Antibody Fv mutations against Rhizopus replication factor A protein 3

The binder, an antibody Fv, covers a surface of Rhizopus replication factor A protein 3 made up of a short loop, the strands around it and parts of nearby helices. Several glutamates lie there among hydrophobic and polar side chains.

Target sequence: MTDIPSGKLVLLRDLHKCRKGDTVRITGIWEVQEGFTGILSYEGIEVEVRMDYQADISLNGHLVQCIGEILEEPTFGILRINGRILRNVDMLDMELYEKVTDLVNKTLNQ

Starting design: VH: EVQLVESGGGLVQPGGSLRLSCAASGFTVGNRLIHWVRQSPGKGLEWVARIEVRIRLTRYADSVKGRFTISADTSKNTAYLQMNSLRAEDTAIYYCSRHLRRSYGGFDYWGQGTLVTVSS VL: DIQMTQSPILLSASVGDRVTITCRASQDVYFALAWYQQRTNGSPRLLIYSASKLQSGVPSRFSGSRSGTDFTLTISSLQPEDIADYYCQQLQGTPWTFGAGTKVEIK

Modelled complex:
Amino acid sequence: MTDIPSGKLVLLRDLHKCRKGDTVRITGIWEVQEGFTGILSYEGIEVEVRMDYQADISLNGHLVQCIGEILEEPTFGILRINGRILRNVDMLDMELYEKVTDLVNKTLNQ
Amino acid sequence: EVQLVESGGGLVQPGGSLRLSCAASGFTVGNRLIHWVRQSPGKGLEWVARIEVRIRLTRYADSVKGRFTISADTSKNTAYLQMNSLRAEDTAIYYCSRHLRRSYGGFDYWGQGTLVTVSS
Amino acid sequence: DIQMTQSPILLSASVGDRVTITCRASQDVYFALAWYQQRTNGSPRLLIYSASKLQSGVPSRFSGSRSGTDFTLTISSLQPEDIADYYCQQLQGTPWTFGAGTKVEIK
Repeated sequence: MTDIPSGKLVLLRDLHKCRKGDTVRITGIWEVQEGFTGILSYEGIEVEVRMDYQADISLNGHLVQCIGEILEEPTFGILRINGRILRNVDMLDMELYEKVTDLVNKTLNQ
Repeated sequence: EVQLVESGGGLVQPGGSLRLSCAASGFTVGNRLIHWVRQSPGKGLEWVARIEVRIRLTRYADSVKGRFTISADTSKNTAYLQMNSLRAEDTAIYYCSRHLRRSYGGFDYWGQGTLVTVSS
Repeated sequence: DIQMTQSPILLSASVGDRVTITCRASQDVYFALAWYQQRTNGSPRLLIYSASKLQSGVPSRFSGSRSGTDFTLTISSLQPEDIADYYCQQLQGTPWTFGAGTKVEIK
């Protein structure tokens, strides 16, 4: 487990390749839920994100990047993250972001 | 009640154009992932295109890329499929559908479809 | 592209029989697999999502399971209204490909 603030760059569809305890940087559309939680979604993949504080309500419905730690092994179809940082990234070009993410992961033999 | 209603199908000559509409009710398209799927005799179901409406991010099947354009108008709660340079193999019933908001979901609502026939 | 190989193409069974349809993915799709029912002149209807989760309003005689890249739709006791075509679909990534379908009929 690394203590790097940036976290590993991972598309939601590839979270199953990560392990419990990995720090990841993920991006999707944020929807606020109860109990300091939210759902981050992209291309039909949903991730439950639990924060230690109430997330900024203005993030609801926006493109958000989350840095957090994987809480449970992703192989069971339930994806849960302990979120540390949430950031509005509405200006992000998701098509380019996906291509860059895939290229970086191929270069690192992931 | 969630509904999707396709319209705009019809008979068109090869090389022609057609615009399909998918009117949604019972939910807001702006918060969803909307798809077009077609079905032809002998080929079965074939995914065509989708749009993440909030961020206007689109994807297309290789067979239609460069010829078809998916879009949405949130003020009308409607998605569209602009089909250009139509070919005989584009003949199919075209459905619009909504992506289920669940981990590893499917398409939970489908319209009744609209027939597109490309023939001389 | 991820191919979905569905079998059998045609399945004839009697009312009350246990029916099994299989679908194999050409690469790992994890739990990103849905099953659909399509009756004659109807639209596809979602039965199973996430490989094994039953969609709301679908009878409990339908179930889904996963073993690696092999997926199974089971109808525990076939009913006359289950006459339909059945399709699997992978949702791991674009293009979200469908199986070729299985026609289920009562003999």

All structures and binding effects described here come from computational prediction, with no laboratory measurement behind them. Residues are numbered sequentially along each chain, without an antibody numbering scheme. Each trial is compared with the current lead, which at first is the starting design.

Trial 1. Heavy-chain G105→L is predicted to bind worse. The glycine, in CDR-H3, only grazes target G44, and with leucine the complex cannot be modelled reliably. There may be little room for a side chain here, or the loop may need glycine's backbone freedom.

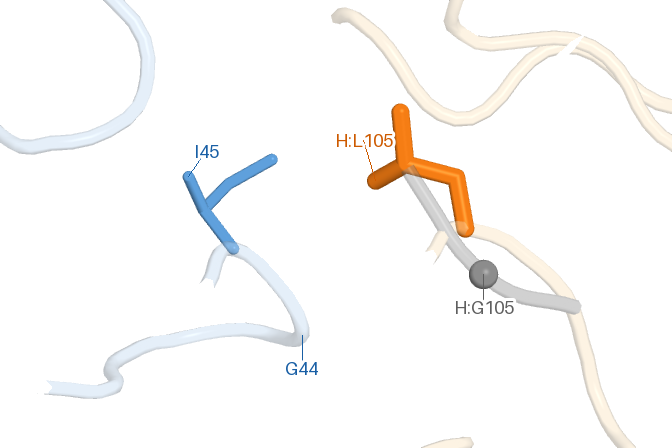
Heavy-chain G105→L, laid onto the earlier design's pose near target G44 and I45, with the old residue in gray, the new one in orange and target residues in blue. These views use one predicted model apiece and draw its polar contacts as dashes; some don't hold up in repeat predictions, and the text doesn't count them.

Trial 2. With heavy-chain Y104→H, the design is predicted to bind worse. This CDR-H3 tyrosine rests against target I45 and G77, whereas the histidine variant has no dependable binding pose. A smaller, more polar ring probably covers that nonpolar patch less well.

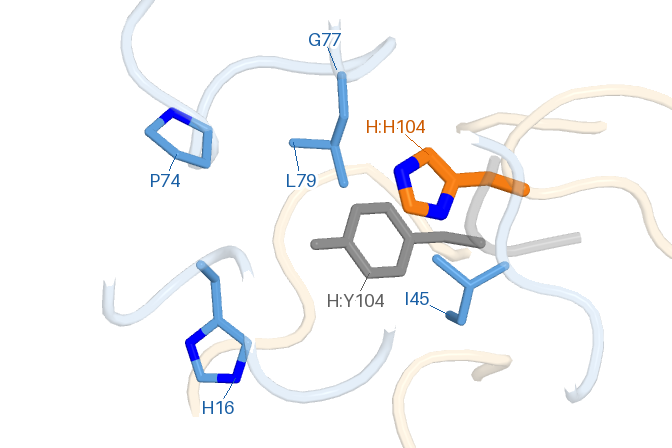
Heavy-chain Y104→H, with target H16, I45, P74, G77 and L79.

Trial 3. Heavy-chain L33→H gives a variant that is predicted to bind worse. The leucine, in CDR-H1, lies against target E43. Histidine could in principle hydrogen bond to a glutamate, but the placement of the binder becomes uncertain, suggesting that leucine's nonpolar shape fits better.

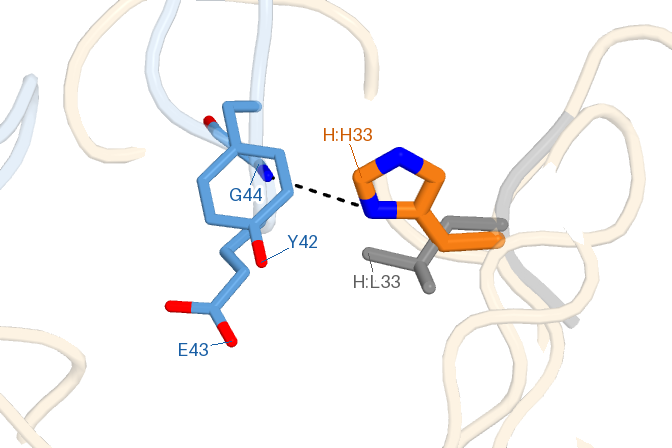
Heavy-chain L33→H, with target Y42, E43 and G44.

Trial 4. The heavy-chain Y104→L variant is predicted to bind worse. No trustworthy pose emerges to show what replaces the tyrosine's contacts with target I45 and G77. Taken with trial 2, this suggests that neither hydrophobicity nor a ring alone is enough, and that tyrosine's size or hydroxyl matters.

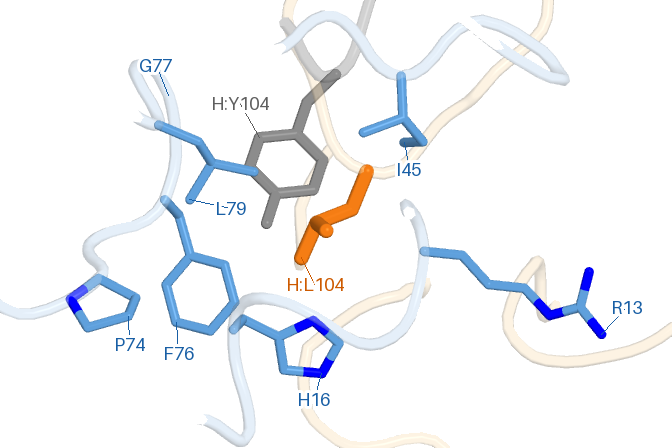
Heavy-chain Y104→L, with target R13, H16, I45, P74, F76, G77 and L79.

Trial 5. Heavy-chain R50→H, in CDR-H2, is predicted to bind better and becomes the current lead. Arginine presses against target E43 and forms a salt bridge with it, while histidine makes a hydrogen bond to the same residue. Heavy-chain I55, L57 and R101 gain packing with target Y42, E43 and E46, respectively, though heavy-chain R54 and L57 lose packing with target G61 and M94. The shorter side chain may let its neighbors settle around the target loop while still supplying a polar partner.

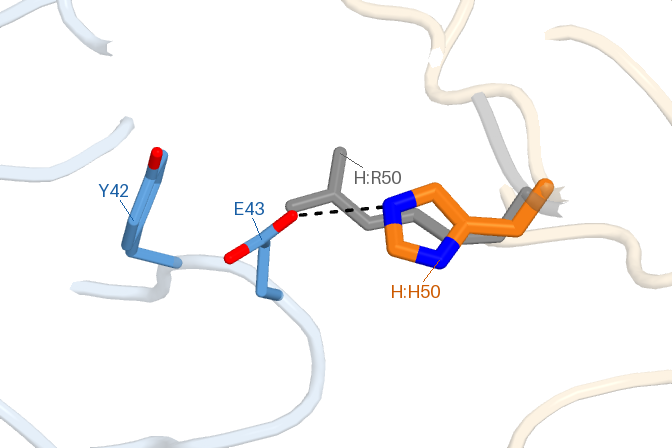
Heavy-chain R50→H, with target Y42 and E43.

Trial 6. After heavy-chain E52→W, the Fv is predicted to bind worse. The CDR-H2 glutamate only skims target I29, Y42 and E43, while tryptophan lies firmly against I29, S41 and Y42. Heavy-chain S103 also gains a hydrogen bond to the target E46 backbone. However, heavy-chain L57 loses target E95 and light-chain K53 loses target F76, so the bulky ring may buy local contact by shifting the rest of the binder.

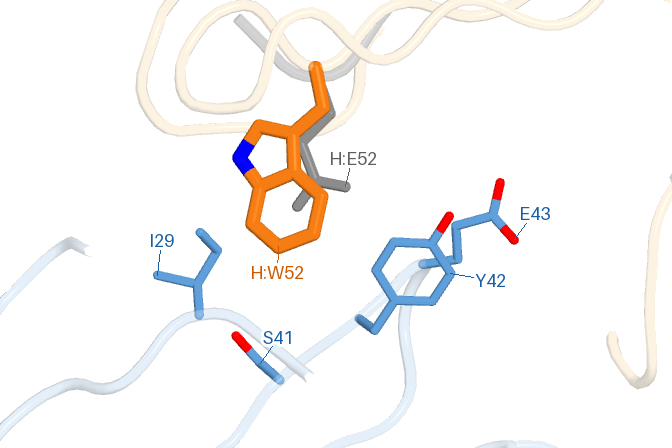
Heavy-chain E52→W, with target I29, S41, Y42 and E43.

Trial 7. Heavy-chain T58→S is predicted to bind about as well as the current lead, and is not kept. This CDR-H2 threonine has only a glancing contact with target E95, and serine has no lasting contact at all. The lost methyl group appears to contribute little.

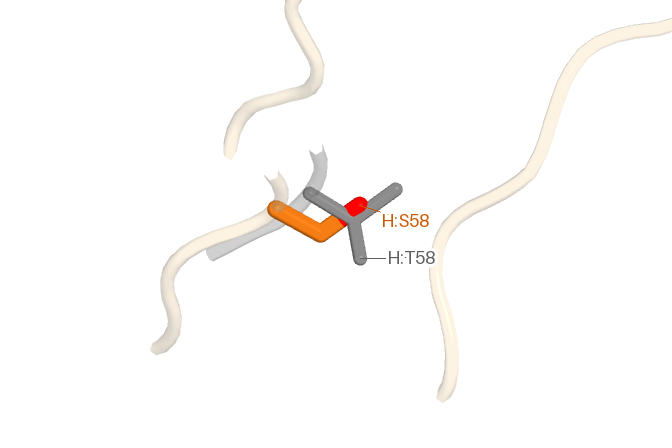
Heavy-chain T58→S, with no target residue close enough to be drawn.

Trial 8. Carrying heavy-chain L100→W, the design is predicted to bind far worse. The leucine just brushes target G44, yet with tryptophan there is no reliable model of the complex. So light a contact does not explain the loss. The large ring may instead disturb the shape of CDR-H3.

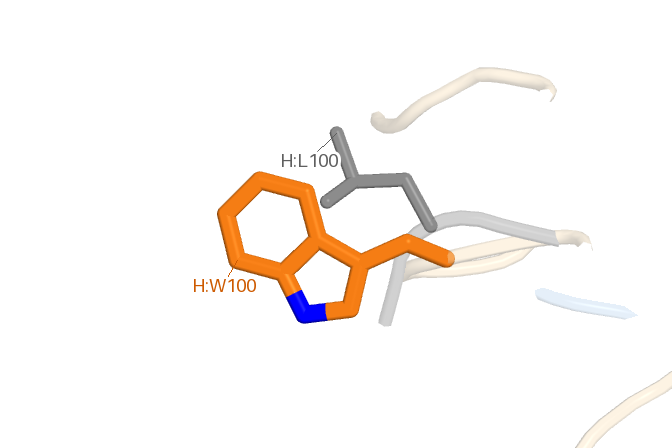
Heavy-chain L100→W, laid onto the earlier design's pose, with no target residue close enough to be drawn.

Trial 9. Heavy-chain L33→N is predicted to bind far worse. A small amide replaces the leucine that lies against target E43, and the binding pose becomes uncertain. As with histidine in trial 3, a polar group seems a poor substitute for nonpolar packing here, even beside a charged target residue.

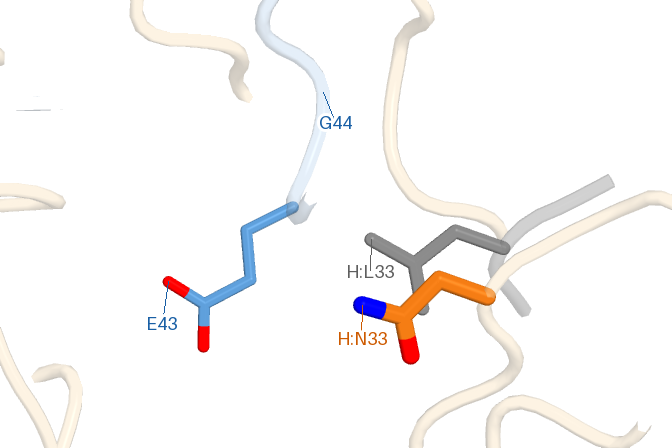
Heavy-chain L33→N, with target E43 and G44.

Trial 10. The design with heavy-chain R102→T is predicted to bind worse. This CDR-H3 arginine makes only faint contact with target G44. With threonine, the position forms a backbone-to-backbone hydrogen bond with target E46, and light-chain Y30 gains contact with target K17. These gains do not account for the outcome, though a β-branched residue might strain the loop.

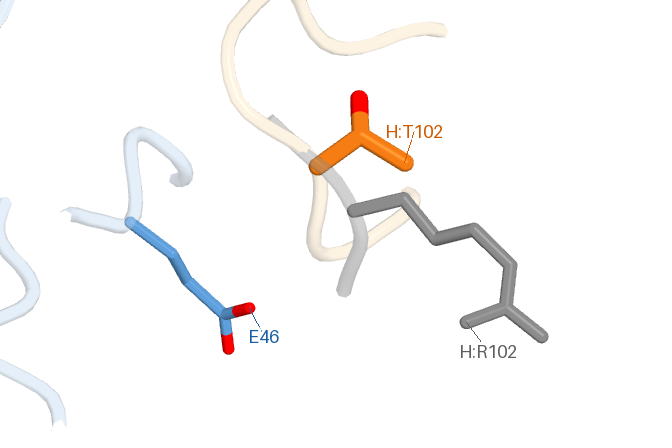
Heavy-chain R102→T, with target E46.

Trial 11. Heavy-chain H99→F yields a design that is predicted to bind far worse. The histidine, at the base of CDR-H3, sits against target G44, and the phenylalanine variant cannot be placed with confidence. Phenylalanine is larger and has no ring nitrogens for hydrogen bonding, and either difference could matter so close to the target backbone.

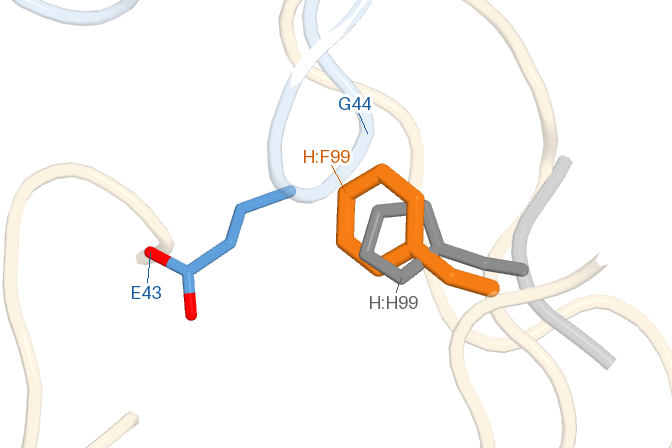
Heavy-chain H99→F, with target E43 and G44.

Trial 12. With heavy-chain S103→D, the Fv is predicted to bind about the same, so the current lead stands. The CDR-H3 serine touches target G77 and hydrogen bonds to its backbone, whereas aspartate pairs its own backbone with that of target E46. Heavy-chain R54 meanwhile trades a salt bridge with target E31 for packing and a hydrogen bond at the G61 backbone. The exchanges seem to cancel out.

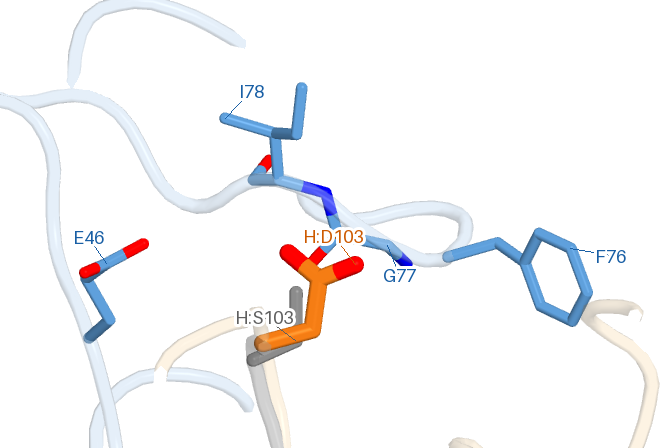
Heavy-chain S103→D, with target E46, F76, G77 and I78.

Trial 13. Heavy-chain L57→H is predicted to bind better, and takes over as the current lead. The CDR-H2 leucine contacts target Y42, E43 and E95, while histidine hydrogen bonds to Y42 and leans on M94. Heavy-chain H50 gains packing with target E43, and heavy-chain R54 with target G61. In return, R54 gives up its salt bridge with target E31, and heavy-chain R59 its hydrogen bond to target Y42. A ring that can both pack and hydrogen bond plausibly suits this partly polar spot.

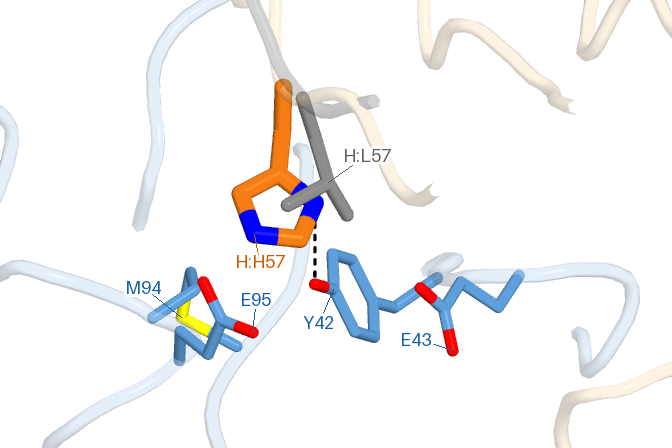
Heavy-chain L57→H, with target Y42, E43, M94 and E95.

Trial 14. The heavy-chain R102→A variant is predicted to bind better and is carried forward. Arginine is only marginally in contact with target G44, and alanine lightly brushes G44, I45 and E46. Heavy-chain S103 gains a backbone-to-backbone hydrogen bond with target E46, and light-chain F31 reaches target G77, while light-chain K53 loses target F76. Since threonine lowered predicted binding in an earlier lead, removing the charge is unlikely to be the whole explanation. A small, unbranched residue may let CDR-H3 lie more comfortably along the target strand.

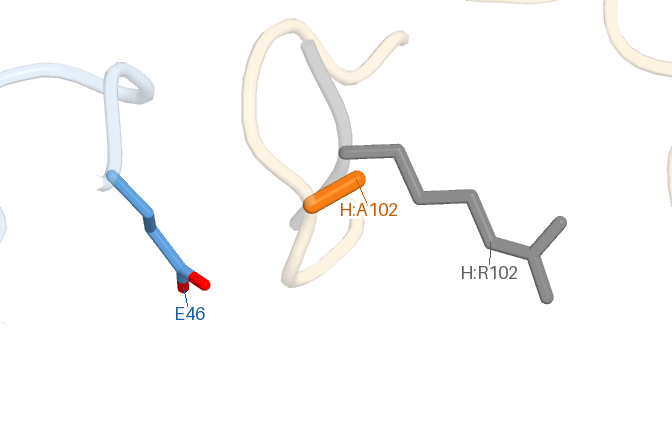
Heavy-chain R102→A, with target E46.

Trial 15. Heavy-chain V53→P, light-chain Y30→F and light-chain A32→G are made together, and the combination is predicted to bind better, so all are kept. Heavy-chain position 53 (CDR-H2) and light-chain position 32 (CDR-L1) have no persistent target contact before or after. Light-chain F30 rests on target H16, as the tyrosine does.

Elsewhere, heavy-chain R54 regains its salt bridge with target E31. Heavy-chain Y104 loses packing with target G77 but pairs its backbone with that of G44. Heavy-chain S103 swaps its backbone pairing with target E46 for another hydrogen bond to that backbone, and heavy-chain E52 loses a hydrogen bond to the target E43 backbone. Proline and glycine may reshape their loops, but no single mutation can be credited.

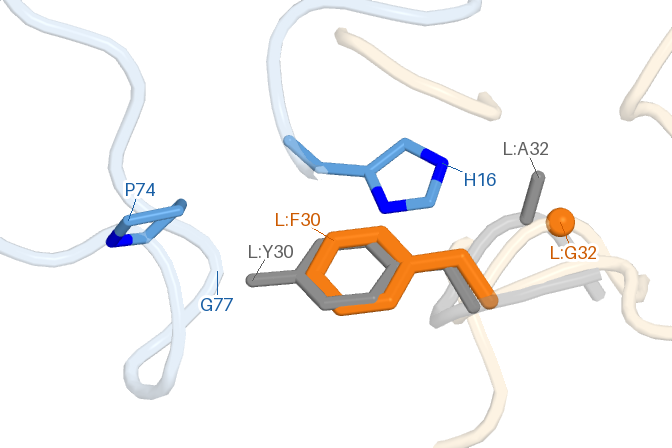
Light-chain Y30→F and A32→G, with target H16, P74 and G77.

The design from trial 15 is the best overall. It has a confidently modelled interface and is predicted to bind far better than the starting design. It carries heavy-chain R50→H, V53→P, L57→H and R102→A, plus light-chain Y30→F and A32→G.

Final design: VH: EVQLVESGGGLVQPGGSLRLSCAASGFTVGNRLIHWVRQSPGKGLEWVAHIEPRIRHTRYADSVKGRFTISADTSKNTAYLQMNSLRAEDTAIYYCSRHLRASYGGFDYWGQGTLVTVSS VL: DIQMTQSPILLSASVGDRVTITCRASQDVFFGLAWYQQRTNGSPRLLIYSASKLQSGVPSRFSGSRSGTDFTLTISSLQPEDIADYYCQQLQGTPWTFGAGTKVEIK

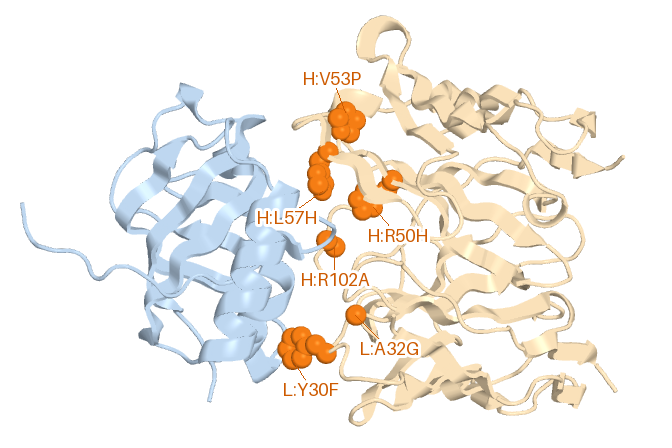
The whole final complex, with the target in pale blue, the binder in pale orange and side chains that differ from the start as orange spheres.

The predictions favor a binder that closely surrounds the target stretch from Y42 to E46. Target E43 is enclosed by heavy-chain L33, H50 and R59 and light-chain W96, with nonpolar leucine preferred at 33 and hydrogen-bonding histidine at 50. Target Y42 suits a histidine at heavy-chain 57. Along target G44 to E46, the models favor heavy-chain H99, a small residue at 102, tyrosine at 104 and glycine at 105, with S103 and Y104 hydrogen bonding to the target backbone.

Around this center, heavy-chain R54, R59 and R101 pair with target E31, E43, E46 and E98. Heavy-chain I55 covers target I29, Y42 and L63, and light-chain F30 and Q92 meet target H16 and R13. These contacts are seen in the final model, but their separate contributions are untested.

The predictions argue against extra bulk at heavy-chain 52, 99, 100 and 105, polar replacements at 33, threonine at 102, and histidine or leucine at 104. They also show that an added contact or a salt bridge need not improve predicted binding, so each is best judged by what happens across the rest of the interface.